# Editing a nanobody against a DUF2384 domain-containing protein

The starting design was a 116-residue nanobody (VHH) that sat against the helices and an adjoining loop of its target, a DUF2384 domain-containing protein. All structures and effects on binding were computed, not measured.

Target sequence: MSAVLDFQQFAQGLQAADRPLIAPERFAAAFHLRQQDLAELAHVHRATVSAAPANVKLQQFMRDTLRVLSAAMEINPDQAQAMYWYKNTPIPEFQHRTGEQLVSAGKTEAVISYLLSIASGSTG

Starting nanobody: QLQLVESGGGLVQAGGSMRLSCAASGSIDDNMMGWHRQAPGKQRELVAAIEEFIIWYDDSVKGRFTISRDNTKNTVYLQMNSLKVEDTAVYYCARDQYYNGDRLYWGQGTQVTVSS

Predicted starting complex, target first:
């Protein structure tokens, strides 16, 4: 319950002030990314991060990251630990790639399904 | 593609309340949904937007309007309280597929008229 409210407040804090979109600079700060790191993960040019924040690939990557982190918090409601896992922990079922690498590779739905199956206790 | 049908508009006295609904023909889970309005002689403007992580309001409606959604019914709502004559407009439900305003899918609109 409180972890869900805390995450929603965290995600709301990433919103751009003047538009209904995720602010790349706020996202990068919250996920401990340089502008170049975010651009590489989202597969956009570095200049896109600052000059075209509404770019569809950039927004989709940031949204997908939040979806995976939210799913990970179903297992570990400590957001800092869930973020550490997302960025740093290789997943054996996915050829030892991290959640971050998988989202960057377009595998967001597969990671979410995996996380939700663990959270529900299903092995199925 | 996705079809959007607005309902709930009509005539209301200033200070009154009204709830608009937008029924979508398919899932809205992965979409930015918004309410726009177009007053006579004005350009269409975004009033409120909602998606999984963002709830946004134009300054002119903050504290008076509430956007919400029910994903099980594929429906987006706009609760409008403390209505003013200046809120008179055609209200349009929209889907922002790319989260950047480049591709918006519109309903046909519903008239809201606020009388003094």
């Amino acid at each position: 319950m409180s972890a869900v409210l805390d995450f929603q407040q965290f995600a709301q804090g990433l919103q751009a002030a003047d538009r209904p979109l995720i602010a790349p600079e706020r996202f990068a700060a919250a996920f401990h990314l340089r502008q170049q790191d975010l651009a590489e993960l989202a597969h956009v040019h570095r200049a896109t991060v600052s000059a075209a924040p509404a770019n569809v690939k950039l927004q989709q990557f940031m949204r997908d990251t939040l979806r995976v982190l939210s799913a990970a918090m179903e297992i570990n409601p400590d957001q800092a630990q869930a973020m550490y896992w997302y960025k740093n922990t290789p997943i054996p079922e996915f050829q030892h790639r991290t959640g971050e690498q998988l989202v960057s590779a377009g595998k967001t739905e597969a990671v979410i399904s995996y996380l939700l199956s663990i959270a529900s206790g299903s092995t199925g | 593609q996705l079809q959007l049908v607005e309902s709930g508009g009509g005539l209301v006295q200033a200070g009154g309340s009204m709830r608009l609904s937008c029924a979508a023909s398919g899932s809205i889970d992965d979409n930015m949904m918004g309410w726009h309005r177009q007053a006579p002689g004005k350009q269409r403007e975004l009033v409120a937007a909602i998606e999984e992580f963002i709830i946004w309001y134009d300054d002119s409606v903050k504290g008076r309007f509430t956007i919400s959604r029910d994903n099980t019914k594929n429906t987006v709502y706009l609760q409008m309280n403390s209505l003013k004559v200046e809120d008179t407009a055609v209200y349009y439900c929209a889907r922002d597929q790319y989260y950047n305003g480049d591709r918006l899918y519109w309903g046909q609109g519903t008239q809201v008229t606020v009388s003094s």

Residues are numbered sequentially along each chain, not by an antibody scheme. The binder's M32, L46, A49, I54 and W56 gathered around P20 in the target loop. In CDR2, F53 lay against target F7, A11, L66 and R67, and E51 formed a salt bridge with target R63. In CDR3, Y99 hydrogen-bonded to the same arginine, while Y98 and N100 touched target V56 and A54, respectively.

Each mutant was built from and compared with the current lead, initially the starting design.

## Y98→G

The first edit removed the ring of binder Y98, which had rested on target V56. With Y98→G installed, the nanobody was predicted to be an equivalent binder, and the edit was not kept. Glycine made no lasting contact, but the interface shifted: among other changes, binder D30 paired with target R63 and binder W56 reached target D18. These gains may have offset the loss.

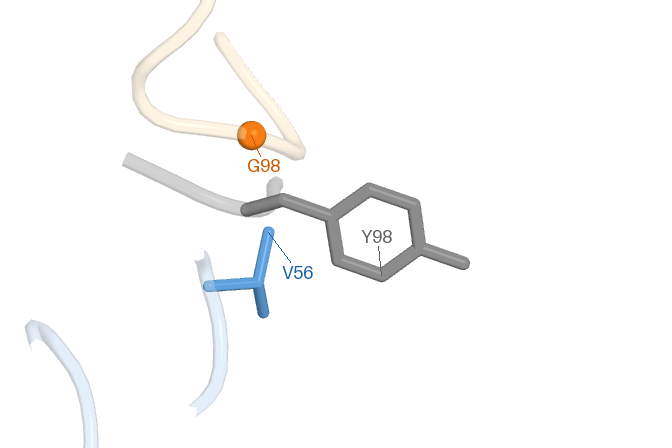
Y98→G is shown near target V56, with the old side chain in gray, the new residue in orange and the target in blue. Dashes in these pictures mark polar contacts in a single prediction; the discussion ignores those that don't recur across predictions.

## E51→L

Leucine replaced binder E51, the salt-bridge partner of target R63. The substitution reduced predicted affinity and was dropped. The mutant could not be placed reliably on the target, so its contacts were unknown. Leucine can neither balance arginine's charge nor accept its hydrogen bonds through the side chain, a likely reason for the decline.

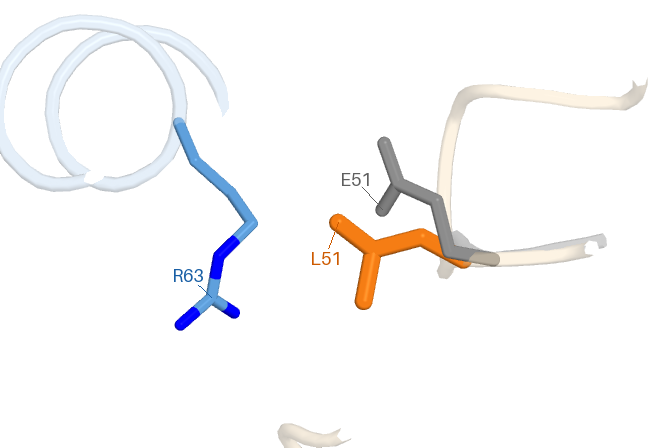
E51→L is shown with target R63.

## E51→Y

The same glutamate, paired with target R63, was next changed to tyrosine. The modelled interaction suffered, and E51 stayed. Again no dependable binding arrangement emerged. Tyrosine can form hydrogen bonds, but its bulky, uncharged ring was apparently no substitute for a carboxylate.

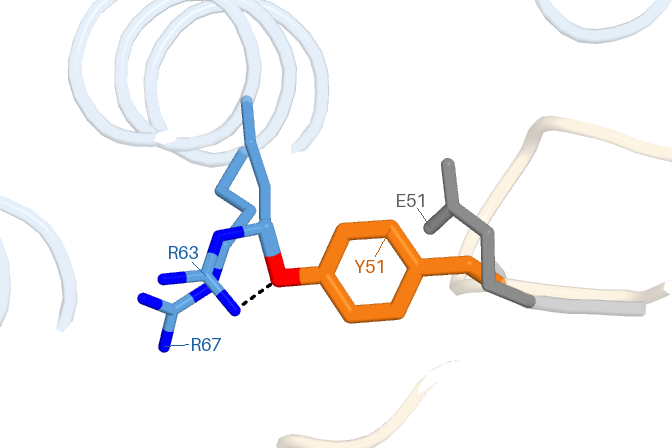
E51→Y is shown with target R63 and R67.

## M32→L

Binder M32, in CDR1, lay against target P20 and was changed to leucine. The prediction flagged this mutant as probably tighter, and it became the current lead. L32 kept the proline contact, while binder D30, W56 and Y99 gained contacts with target R63, D18 and Q59, respectively. Shorter and less flexible than methionine, leucine may have seated the proline ring more snugly.

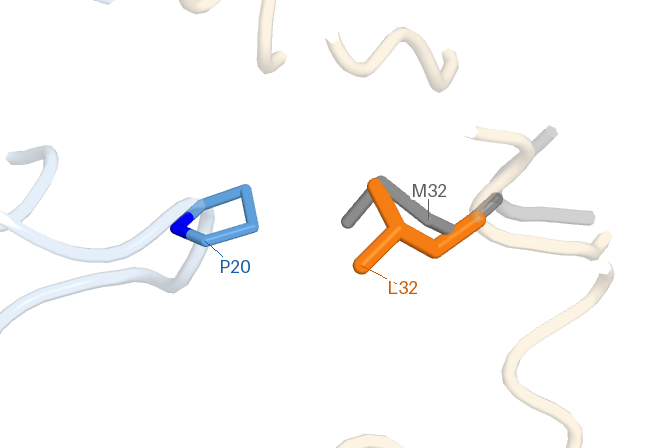
M32→L is shown beside target P20.

## D30→R/E51→D/D102→N

Binder D30 and E51 both formed salt bridges with target R63, whereas D102 had no regular partner. With all three edited, recognition of the target was expected to improve, and the mutant became the current lead.

D51 preserved the bridge to R63. Binder R30 paired with target E109 and lay along target R67 despite their like charges, and binder E52 traded a bridge to R63 for contact with R67. Reaching a new charged partner while still satisfying R63 plausibly helped, although no single edit could be credited.

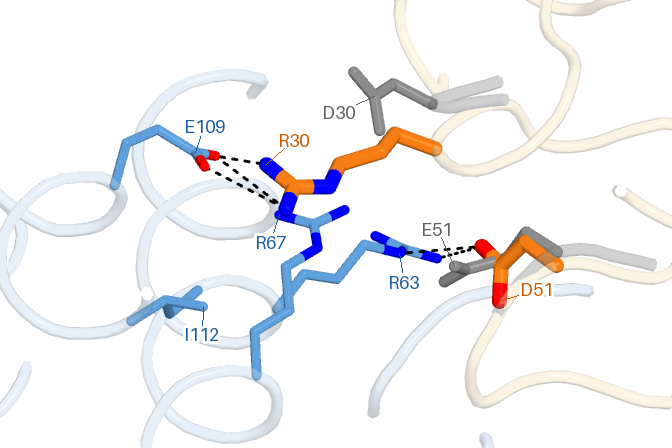
D30→R and E51→D are shown with target R63, R67, E109 and I112.

## W56→Y/Y98→G

Binder W56 spanned target Q15, D18, R19 and P20, and binder Y98 touched target V56. In the model, the double mutant seemed to bind about as strongly as the current lead, which was retained. Y56 lost Q15 but held the rest of the loop, while G98 only grazed target A54 and V56. The smaller ring at 56 apparently covered enough of the loop.

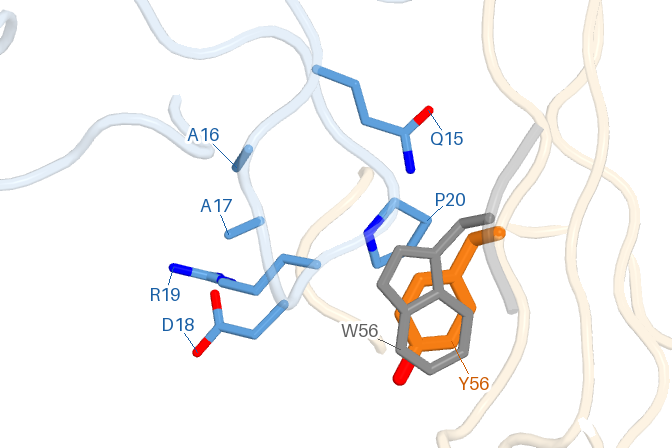
W56→Y is shown against target residues Q15 through P20.

## L32→F/W56→F/G101→L

Phenylalanines replaced binder L32, on target P20, and binder W56, on the surrounding loop; leucine replaced G101, which had no lasting contact. With these edits installed, the nanobody was predicted to be an inferior binder and was set aside. F32 still touched P20, but binder A49 no longer did, and F56 kept only target R19 and P20. Crowding at the proline, reduced loop coverage or the loss of glycine could each have contributed.

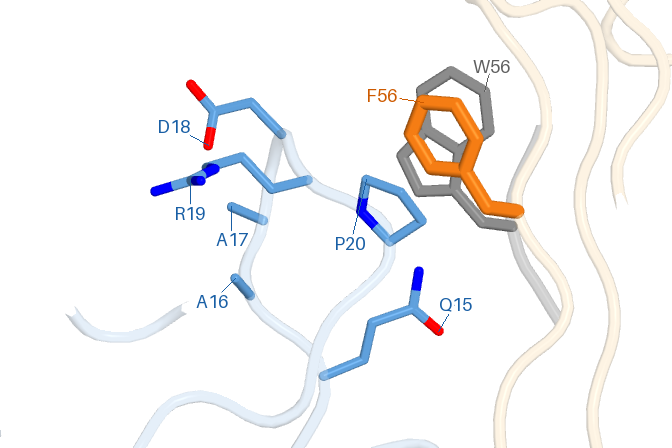
W56→F is shown against target residues Q15 through P20.

## W56→Y

Binder W56, lying across target Q15, D18, R19 and P20, was now changed to tyrosine alone. The substitution was neutral with respect to predicted affinity, and tryptophan stayed. Only the Q15 contact disappeared, suggesting that it added little in this background.

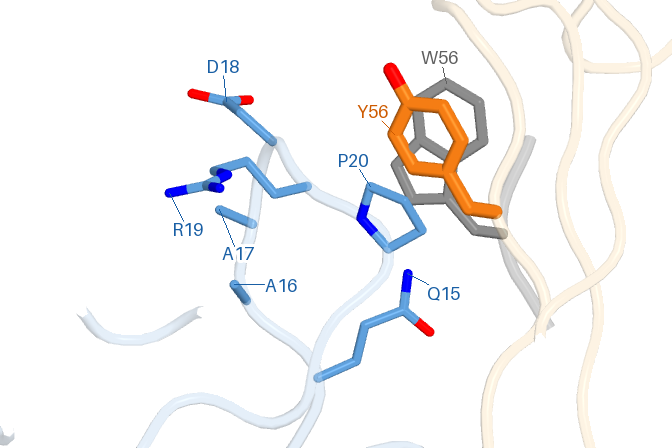
The single edit W56→Y is shown with target Q15 through P20.

## I55→W/Y98→H

Binder I55 made a backbone hydrogen bond to target Q15, and binder Y98 leaned on target V56. The computed interaction was essentially unaffected by the two edits, and neither was adopted. W55 kept the hydrogen bond and added contacts with target Q8 and Q12, while H98 stayed on V56. Laying a large ring against flexible, polar glutamines may simply have offered little reward.

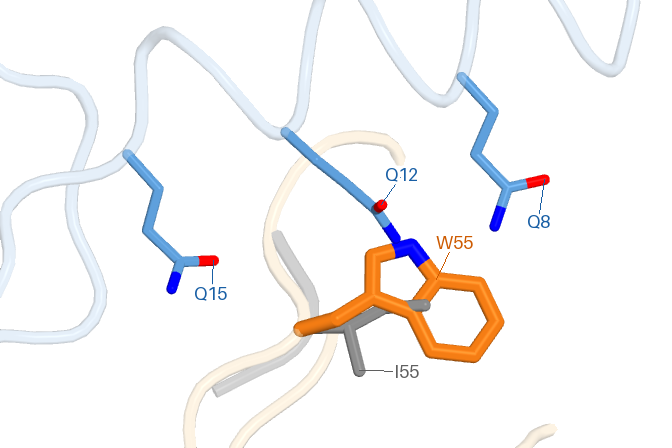
I55→W is shown with target Q8, Q12 and Q15.

## Q97→K/N100→D

These edits put opposite charges into CDR3, where Q97 had no persistent target contact and N100 only brushed target A54 and V56. The mutant was flagged as probably tighter in the prediction and became the current lead. Neither K97 nor D100 engaged the target steadily, so the contacts did not explain the gain. An effect on the shape of CDR3 was one possibility.

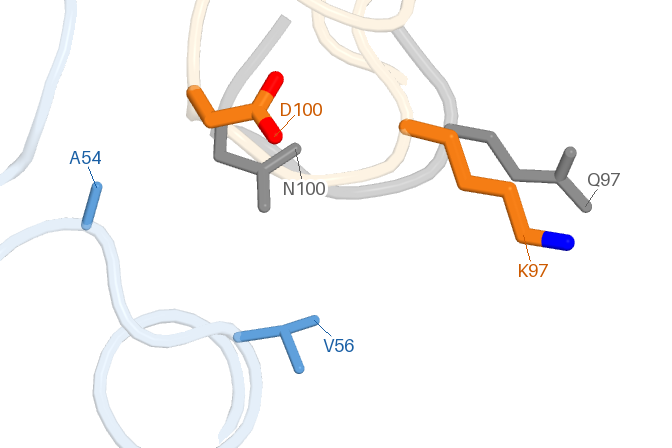
Q97→K and N100→D are shown with target A54 and V56.

## W56→Y/Y98→G/G101→I

Before these edits, binder W56 covered the target's P20 loop, Y98 skimmed target A54, and G101 had no stable partner. Recognition was expected to deteriorate once all three were made, so the current lead stood. Y56 lost target Q15, G98 made only glancing contacts and I101 found no partner, although binder Y99 gained a hydrogen bond to target R63. Because the first two edits had been tolerated together in an earlier lead, suspicion fell on G101→I.

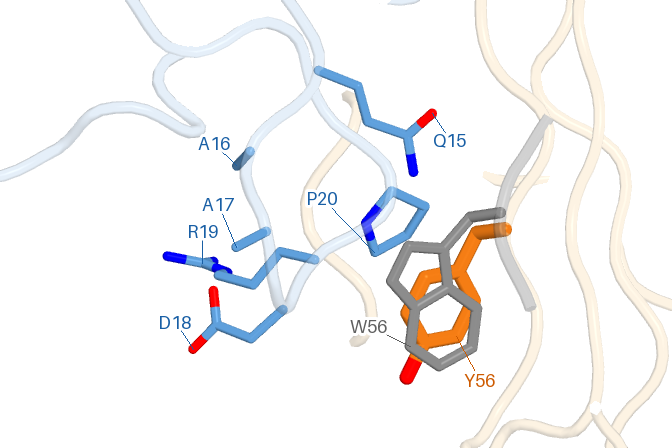
W56→Y from the triple mutant is shown with target Q15 through P20.

## W56→Y/D96→A

Tyrosine again replaced binder W56 on the target loop, and alanine replaced binder D96, which had no lasting target contact. This mutant appeared in the model to bind less strongly than the current lead and was discarded. Y56 gave up target Q15 as before, and A96 remained unengaged. The same contact loss had previously been harmless, so the contacts left the result unexplained.

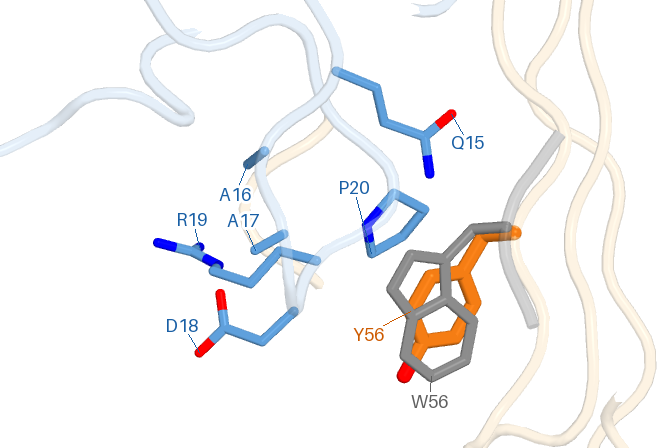
W56→Y from the double mutant is shown with target Q15 through P20.

## G101→I

Binder G101, which did not consistently touch the target, was changed to isoleucine alone. With this edit installed, the nanobody was predicted to be a poorer binder, and glycine was kept. I101 made no steady contact either, pointing to an indirect cause. Glycine permits backbone angles that branched residues disfavor, and CDR3 may have needed that freedom.

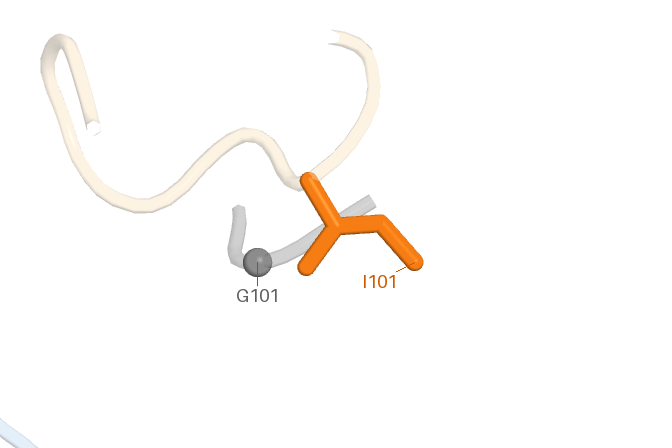
G101→I is shown with no target residue near enough to be drawn.

## E52→L

In the current lead, binder E52 lay against target R67 and formed a salt bridge with it. Substituting leucine sharply reduced predicted affinity, and the edit was rejected. L52 lost hold of the target, and CDR3 rearranged: Y99 left target Q59 and R63, while Y98 moved onto these and target Q60. The charge pair had probably helped to position the wider interface.

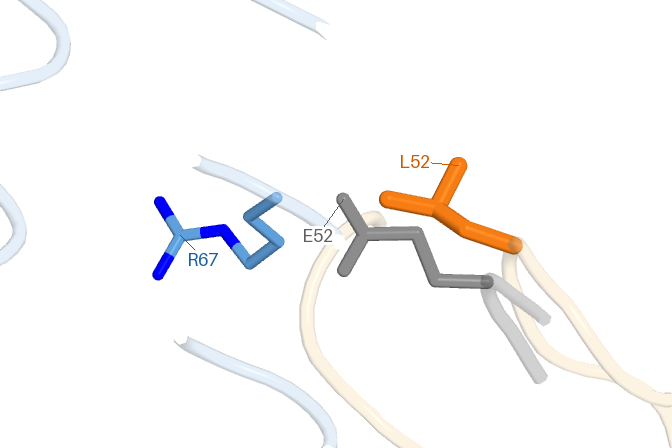
E52→L is shown with target R67.

## I55→T/D96→A/Y98→G

Binder I55 had a backbone hydrogen bond to target Q15, binder D96 lacked a target partner, and binder Y98 lightly touched target A54. The modelled interaction was about the same after all three edits, and the current lead remained. T55 kept the hydrogen bond, which presumably required no particular side chain. A96 stayed out of steady contact, and G98 just brushed target V56. D96→A was thus tolerated in this combination.

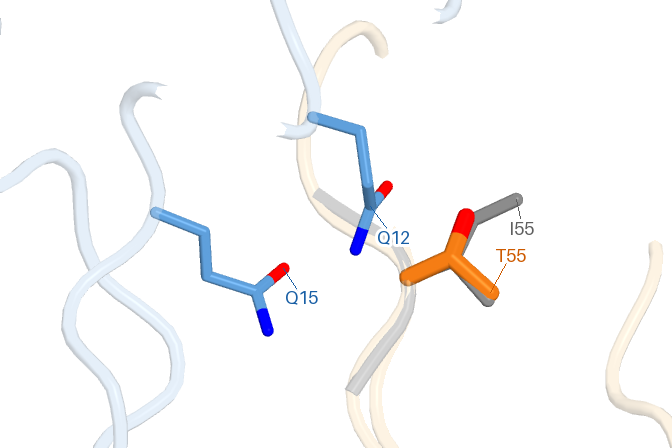
I55→T is shown with target Q12 and Q15.

## R30→I

Isoleucine replaced binder R30, which bridged to target E109 while lying against the like-charged target R67. The prediction marked the mutant as probably looser, so arginine stayed. I30 still touched R67, but the E109 bridge was gone and binder W56 lost target D18. The salt bridge seemed to have been worth more than relief from the nearby positive charge.

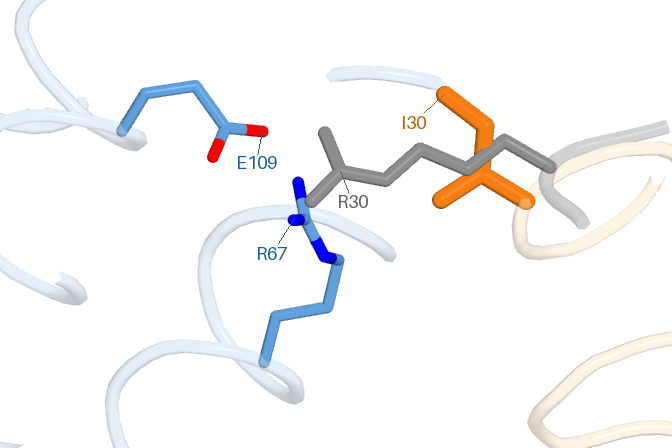
R30→I is shown with target R67 and E109.

## E52→D/F53→D/I55→S

These CDR2 edits changed E52, paired with target R67; F53, nestled among target F7, A11, R63, L66 and R67; and I55, hydrogen-bonded to target Q15. With all three made, recognition was expected to deteriorate greatly, and none was kept. The mutant had no trustworthy placement on the target. Putting a charge into phenylalanine's largely nonpolar site was a plausible cause, but could not be separated from the other edits.

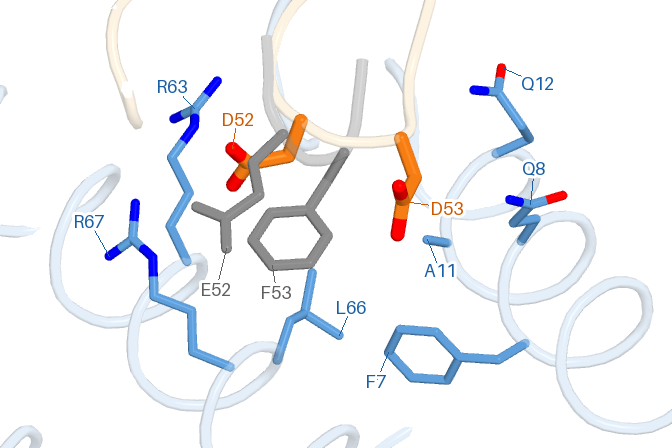
E52→D and F53→D, laid onto the earlier design's pose, are shown with target F7, Q8, A11, Q12, R63, L66 and R67.

## D51→L

Binder D51, which held the salt bridge to target R63, was changed to leucine. By computation, the mutant seemed to bind far less strongly than the current lead, and it was dropped. Its position on the target was uncertain, as with the earlier uncharged replacements at 51. Either acid could serve here, suggesting that charge mattered more than length.

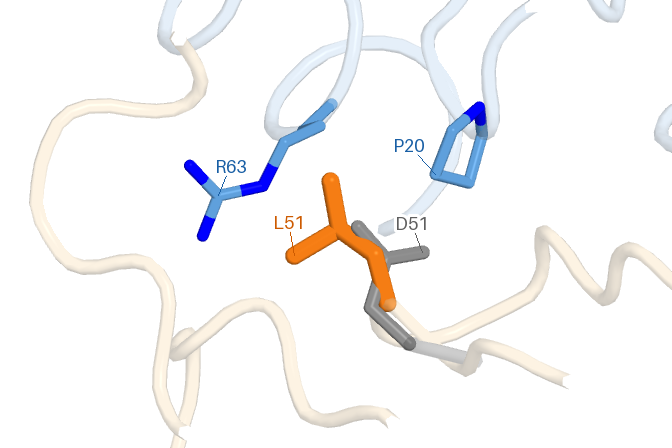
D51→L is shown with target P20 and R63.

## D30→R/M32→L/E51→D/Q97→K/N100→D/D102→N

The best design overall was the lead established by Q97→K/N100→D, carrying these six accumulated edits. It was predicted to bind far better than the starting design, and its interface was modelled with confidence.

Final nanobody: QLQLVESGGGLVQAGGSMRLSCAASGSIDRNLMGWHRQAPGKQRELVAAIDEFIIWYDDSVKGRFTISRDNTKNTVYLQMNSLKVEDTAVYYCARDKYYDGNRLYWGQGTQVTVSS

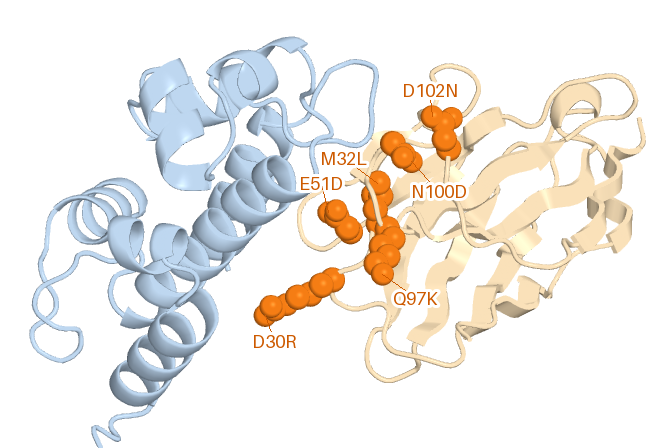
The whole final complex is shown with the target in pale blue, the binder in pale orange and side chains that differ from the start as orange spheres.

## What this target wants from a binder

The predictions favored matching the charges on the target's helices: an acid at binder position 51 for target R63, glutamate at 52 for target R67, and arginine at 30 for target E109. Beside these pairs, they favored designs with binder F53 in the nonpolar site by target F7, A11 and L66, and with binder L32, L46, A49, I54 and W56 around target P20. Leucine was preferred to methionine at 32. Tryptophan was the safest ring at 56, although tyrosine matched it when tested alone.

Binder positions 55 and 98 accepted varied side chains without predicted benefit. K97 and D100 were favored as a pair, and glycine at 101, even though none steadily touched the target. The predictions argued against uncharged replacements at 51, hydrophobic ones at 30 and 52, bulky residues at 101, and making 52, 53 and 55 small and polar together.